Client: My target is the UPF0235 protein HC869_02820 from Alphaproteobacteria: MGLGGDPWRRGKSGIEVRARVVPRSSKDQVEGIDETPQGPALRVRVRAVPDKGQANRSVEKTVADWLGVPRTSVAITAGTTSRVKLVAIAGKPDFVEAVIRDRVAELKPS

My starting binder is this nanobody: DVQLQASGGGSVQAGGSLRLSCVASQNGFEIMLPGWYRQVPGSQRERVALIHKDDTLYAGSVEGRFTISRDNAKNSIYLQMNNLKPEDSAVYYCRARDSRLYWGQGTQVTVSS

This is the structural model for those sequences.
Amino acid sequence: MGLGGDPWRRGKSGIEVRARVVPRSSKDQVEGIDETPQGPALRVRVRAVPDKGQANRSVEKTVADWLGVPRTSVAITAGTTSRVKLVAIAGKPDFVEAVIRDRVAELKPS
Amino acid sequence: DVQLQASGGGSVQAGGSLRLSCVASQNGFEIMLPGWYRQVPGSQRERVALIHKDDTLYAGSVEGRFTISRDNAKNSIYLQMNNLKPEDSAVYYCRARDSRLYWGQGTQVTVSS
């Protein structure tokens, strides 16, 4: 039960996912779902320091690895300097939705 | 509730082909997200292929060589594996999910050089 529905939604170019980034972590991992004022978000840990492009590239890689999709199909589209980011996933929306829903079902709420 | 039975594994020389089958005991891969996974001893299971309606997703290492397909009348999914390499040797599992996660028993694939 969160402030909104799922941490993902359909956008103009495909699926968008909200991510709350935890930098300087011991691992690169999607761990769970956090509630944020903007709504539910994936909790994404990255080893990268909160340096401009380093953390963002790590988030994109970590999300792509978690979904099992090509890294080039994952890009941050908003919140590039923010702890809470929007991450776009390219591909057919019905299919990307099915994959994300499956992966989210295996996460535990925080 | 749903039981998955995987079969079709075996030994083959590099360059050969095998076809894996997975049969579900009840309806219906149409409402599940079925796929094939594989595991080498000492490693985590890795996703090999998924199918959802007409859409498929393959691991990069198998793309172009493996084809996942579905036959809803037989409650089955298949993995056609062509141009097999020694690196493809693993135990292969079928998996499906709706509100619950279902795994089949593994079937061994061994590719000799």

Where do they meet?

Consultant: On a mostly helical site. Numbering sequentially along each chain, binder L33, H52, D55 and L57 cover a patch around target F95 and A98, while binder R95 and R97 pair with the acidic target residues D102 and E106. Binder R47, in the framework, hydrogen-bonds to the backbone of target L67. All structures and outcomes here are computed, not measured.

Client: If L to G at position 33 goes into the binder, is the complex more or less stable?

Consultant: Far less stable, by prediction. This CDR1 leucine rests against target A98 and D102. Glycine removes the side chain and loosens the backbone, which may be why no reliable binding arrangement emerges. The starting design remains the template, the best so far.

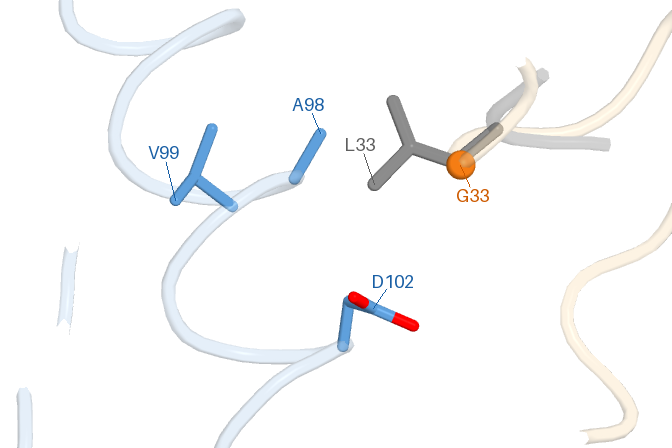
L to G at position 33, overlaid on the template's pose, with the old residue gray, the new one orange and target A98, V99 and D102 blue. Dashes in these pictures mark polar contacts in a single prediction; only those that persist from model to model count as bonds in the text.

Client: L to N at position 101: keep or toss?

Consultant: Toss; predicted binding worsens sharply. This CDR3 leucine only grazes target E106, yet with asparagine the binder cannot be placed with confidence. So light a contact doesn't explain the loss.

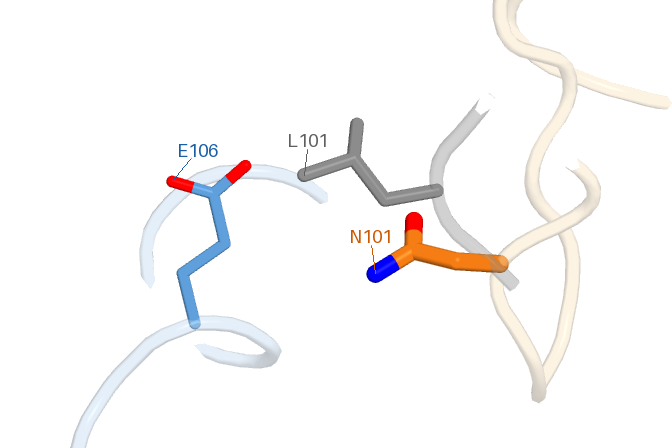
L to N at position 101, beside target E106.

Client: Is the variant with D to S at position 55 worse at binding than the template?

Consultant: No, it's predicted to be better, and it becomes the template. In CDR2, the aspartate touches target F95 and forms a salt bridge with target K92; serine keeps only the F95 contact. Perhaps holding a charge beside that aromatic ring costs more than the bridge repays.

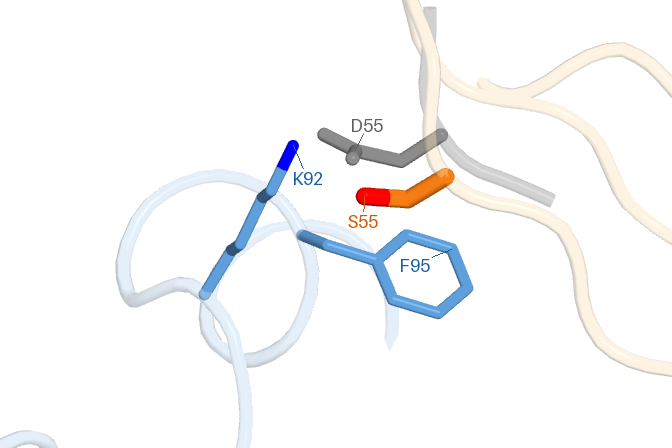
D to S at position 55, with target K92 and F95.

Client: With L to K at position 33, K to R at 53 and S to R at 55, is the complex more or less stable?

Consultant: Much less stable, as modelled. In the template, binder L33 lies against target A98, V99 and D102, binder K53 pairs with target D94, and binder S55 touches target F95. The variant has no dependable pose. Charge on the nonpolar patch may hurt, but this step can't single out a substitution.

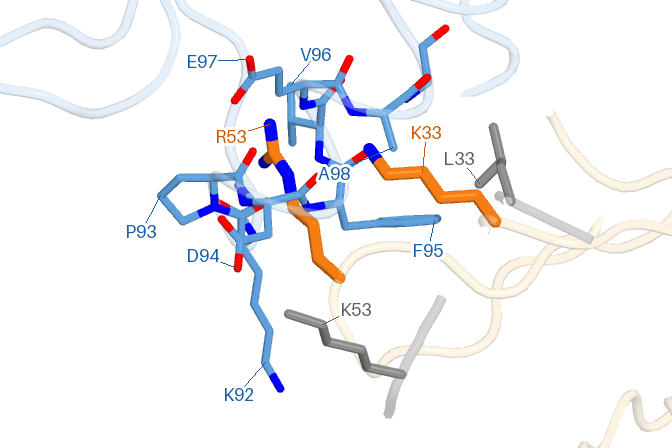
L to K at position 33 and K to R at 53, overlaid on the template's pose beside target residues G91 through V99.

Client: Keep or toss P to L at position 34?

Consultant: Keep; computed binding improves. Neither residue makes a lasting target contact. Elsewhere, binder R47 no longer sits near the like-charged target R103, and binder R97 leaves target A105. Replacing rigid proline may help CDR1 settle, though the contacts don't establish that. The template now carries L34.

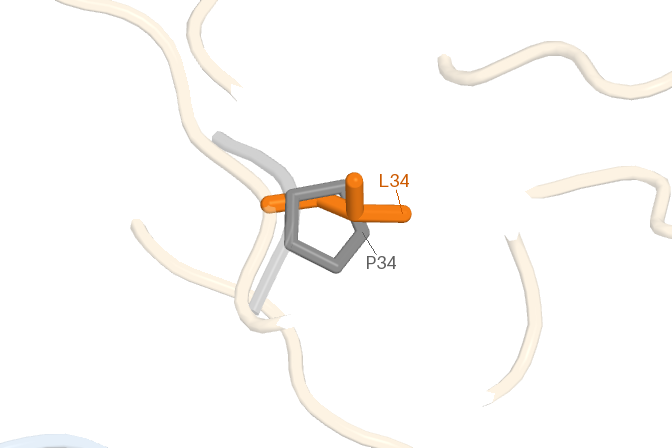
P to L at position 34, with no target residue near enough to draw.

Client: Does combining F to L at position 29, L to R at 50 and H to F at 52 make binding worse?

Consultant: No, it's expected to be better, and all three join the template. Binder L50 hardly reaches target V99, whereas arginine hydrogen-bonds to the backbone of target L67 and G68 and lies against G68 and F95. Either ring at binder position 52 covers target D94, F95 and A98, and position 29 stays off the interface. Binder R47 shifts its backbone bond from target L67 to D65 and again nears target R103, while binder L57 gains target P70. The arginine's bonds look useful, but this step doesn't isolate them.

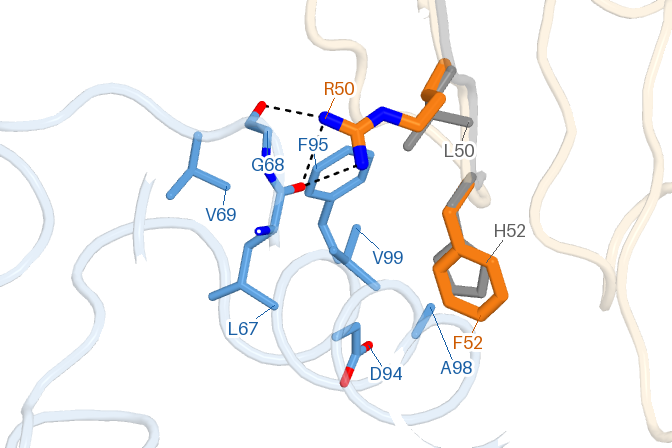
H to F at position 52 and L to R at 50, with target L67, G68, D94, F95 and A98.

Client: What happens to stability with L to H at position 33, F to K at 52 and R to K at 95?

Consultant: It's predicted to fall steeply. Binder L33 and F52 normally cover the patch around target A98, and binder R95 pairs with target D102. No convincing complex emerges after the change, possibly because polar side chains replace that nonpolar cover, though the effects can't be separated.

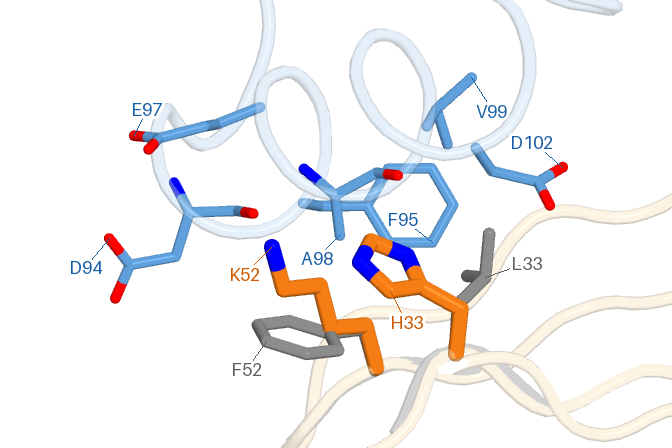
L to H at position 33 and F to K at 52, overlaid on the template's pose near target F95, A98, V99 and D102.

Client: L to F at position 33, R to Q at 50 and F to L at 52: keep or toss?

Consultant: Toss; modelled binding is far worse. Binder F33 retains leucine's partners, but L52 loses target A98, and binder Q50 trades the backbone bonds for hydrogen bonds to target D102 and R103. Among other shifts, binder R47 leaves target D65 and forms a salt bridge with target E106. The new polar contacts apparently fail to compensate.

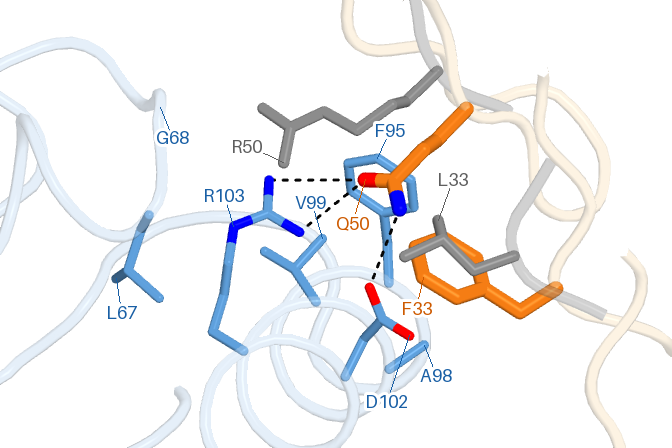
L to F at position 33 and R to Q at 50, with target L67, G68, A98, D102 and R103.

Client: Is a variant with R to Y at position 50, S to D at 55 and L to Y at 57 worse than the template?

Consultant: Yes, far worse in the prediction. Binder Y50 gives up arginine's backbone bonds, instead touching target F95 and V99 and bonding to D102. Binder D55 regains its bridge to target K92, and binder Y57 loses target P70 but bonds to the G68 backbone. Binder R47 adds backbone bonds too, so the contacts alone don't explain the drop.

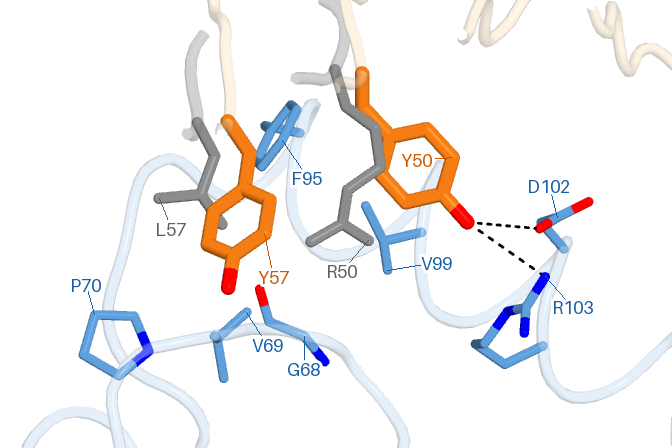
R to Y at position 50 and L to Y at 57, with target G68, P70, F95, V99 and D102.

Client: Would L to E at position 101 make the complex more or less stable?

Consultant: Less stable, as computed. A faint contact with target E106 becomes a meeting of negative charges. Repulsion plausibly contributes, but neutral asparagine fares even worse, so losing the leucine probably matters in itself.

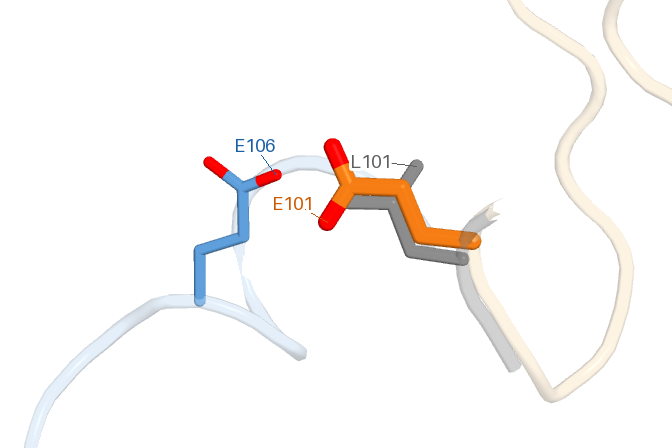
L to E at position 101, beside target E106.

Client: R to M at position 50: keep or toss, binding-wise?

Consultant: Toss; predicted binding worsens. Methionine only brushes target D102, losing arginine's bonds to the target L67 and G68 backbone and its contact with F95. Binder R47 moves back from target D65 to L67, and binder L57 loses target P70. This lone substitution suggests that arginine's hydrogen-bond donors matter, beyond simply having a long side chain.

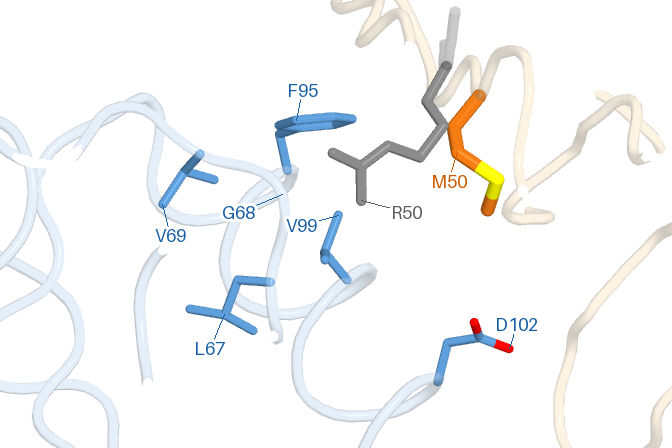
R to M at position 50, with target L67, G68, F95 and D102.

Client: Is L to M at position 33 worse for binding than the template?

Consultant: Yes, it's expected to be much worse. Leucine sits against target A98, V99 and D102, while the methionine variant finds no trustworthy pose. Both are nonpolar, so leucine's branched shape may be what fits.

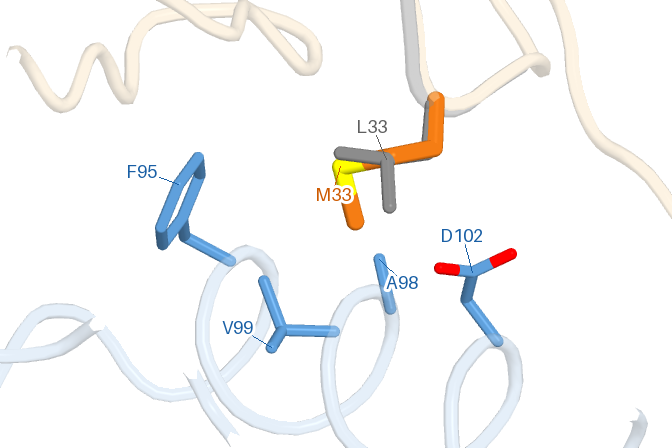
L to M at position 33, overlaid on the template's pose near target F95, A98, V99 and D102.

Client: If R to I at position 50, F to K at 52 and R to Y at 97 go in, is the complex more or less stable?

Consultant: Far less stable, by prediction. Binder I50 keeps only target F95, and binder K52 loses target D94. Binder Y97 bonds to the backbone of target R101 and lies along R101, D102 and A105, but forfeits the salt bridges to target D102 and E106. Binder R95 picks up E106, apparently without offsetting the combined losses.

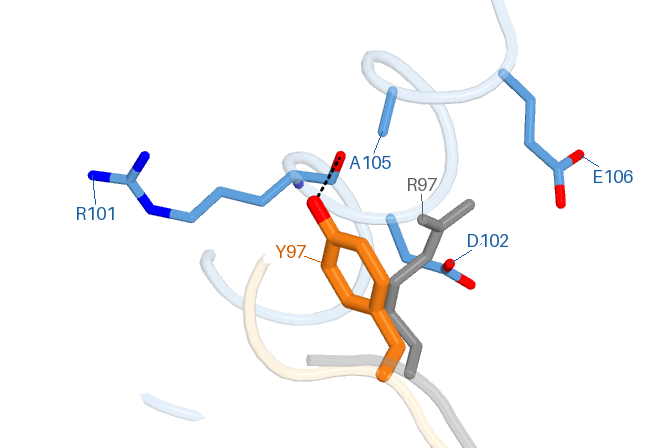
R to Y at position 97, with target R101, D102, A105 and E106.

Client: S to Y at position 55: keep or toss?

Consultant: Either; computed binding is about the same, so serine stays. Tyrosine keeps target F95 and adds K92, while binder L57 loses target P70. There seems to be room for a large neutral residue, with no clear benefit.

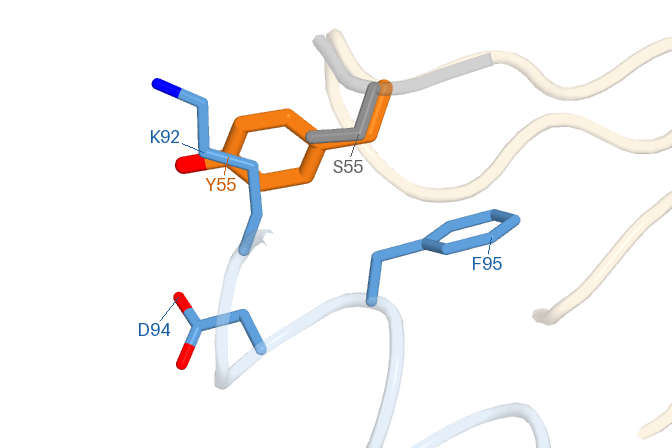
S to Y at position 55, with target K92, D94 and F95.

Client: Is the variant with F to H at position 52 worse at binding?

Consultant: No, they're predicted to be comparable, and the template keeps phenylalanine. Both rings cover target D94, F95 and A98, although with histidine binder R50 loses target F95. This reversal suggests that phenylalanine contributes little to the earlier combined gain.

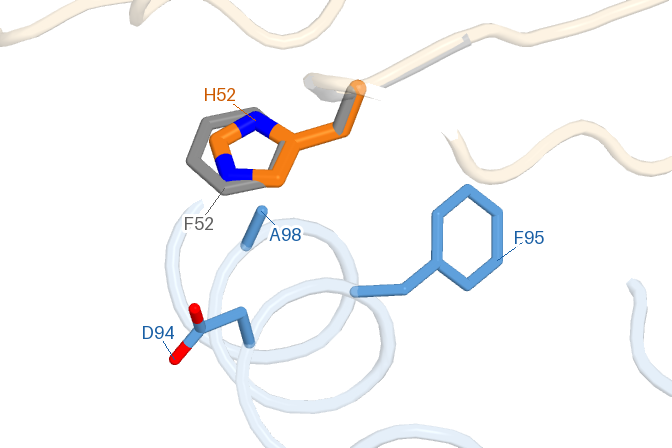
F to H at position 52, with target D94, F95 and A98.

Client: Is the complex more or less stable with S to D at position 55, R to I at 95 and R to K at 97?

Consultant: Much less stable, as modelled, with no reliable placement. In the template, binder S55 touches target F95, both binder arginines pair with target D102, and R97 also reaches target E106. Disturbing that pairing while restoring the aspartate could explain it, but the shares are unknown.

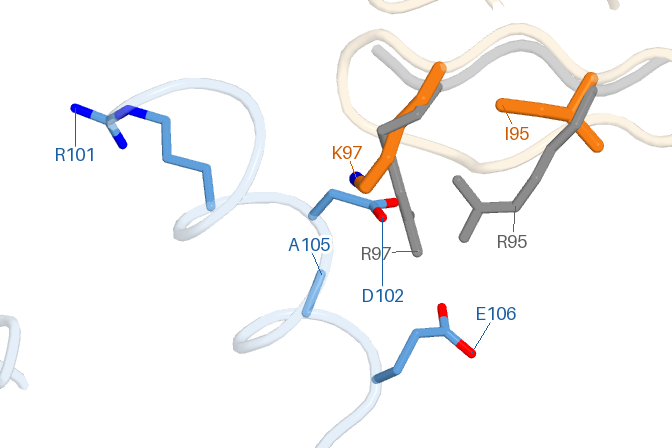
R to K at position 97 and R to I at 95, overlaid on the template's pose near target D102 and E106.

Client: Keep or toss I to F at position 51?

Consultant: Toss; expected binding drops greatly. Isoleucine scarcely meets target F95, yet the variant's pose is uncertain. The contacts don't explain this; a bulkier residue might distort CDR2.

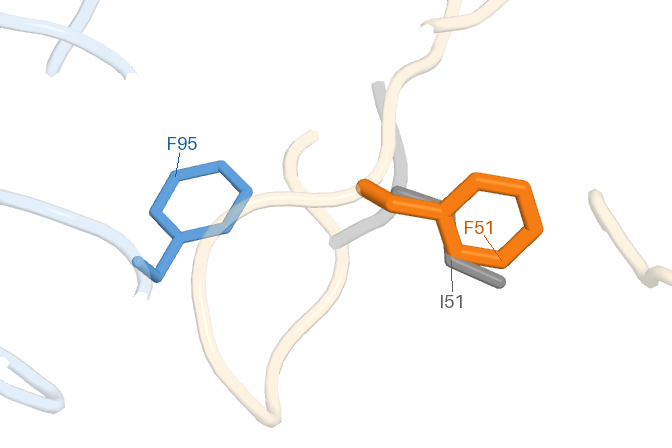
I to F at position 51, overlaid on the template's pose beside target F95.

Client: Which design comes out best overall?

Consultant: The one with F to L at position 29, P to L at 34, L to R at 50, H to F at 52 and D to S at 55. It has a confidently modelled interface and is predicted to bind far better than the start.

Its sequence is: DVQLQASGGGSVQAGGSLRLSCVASQNGLEIMLLGWYRQVPGSQRERVARIFKDSTLYAGSVEGRFTISRDNAKNSIYLQMNNLKPEDSAVYYCRARDSRLYWGQGTQVTVSS

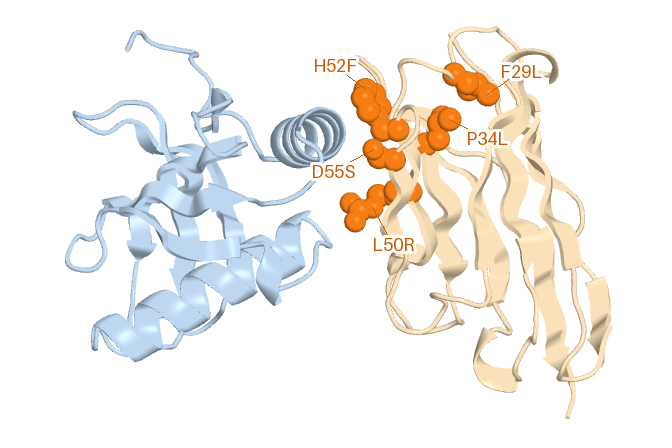
The whole final complex, with the target pale blue, the binder pale orange and side chains that differ from the start as orange spheres.

Client: So what does this target want from a binder?

Consultant: The predictions favor close-fitting cover over target F95, A98 and V99: leucine at binder position 33, a phenylalanine or histidine ring at 52, and neutral serine or tyrosine at 55, with L57 alongside. Around that patch they favor positive side chains, especially binder R50 reaching the backbone of target L67 and G68. Binder K53 pairs with target D94, and binder R95 and R97 with the target's D102 and E106 region, though those three are only varied in combinations.

Away from the main contacts, the predictions favor binder L34, I51 and L101. They argue against glycine or methionine at 33, methionine at 50, phenylalanine at 51, aspartate at 55, and asparagine or glutamate at 101, and against assuming that an added salt bridge or hydrogen bond makes a better design.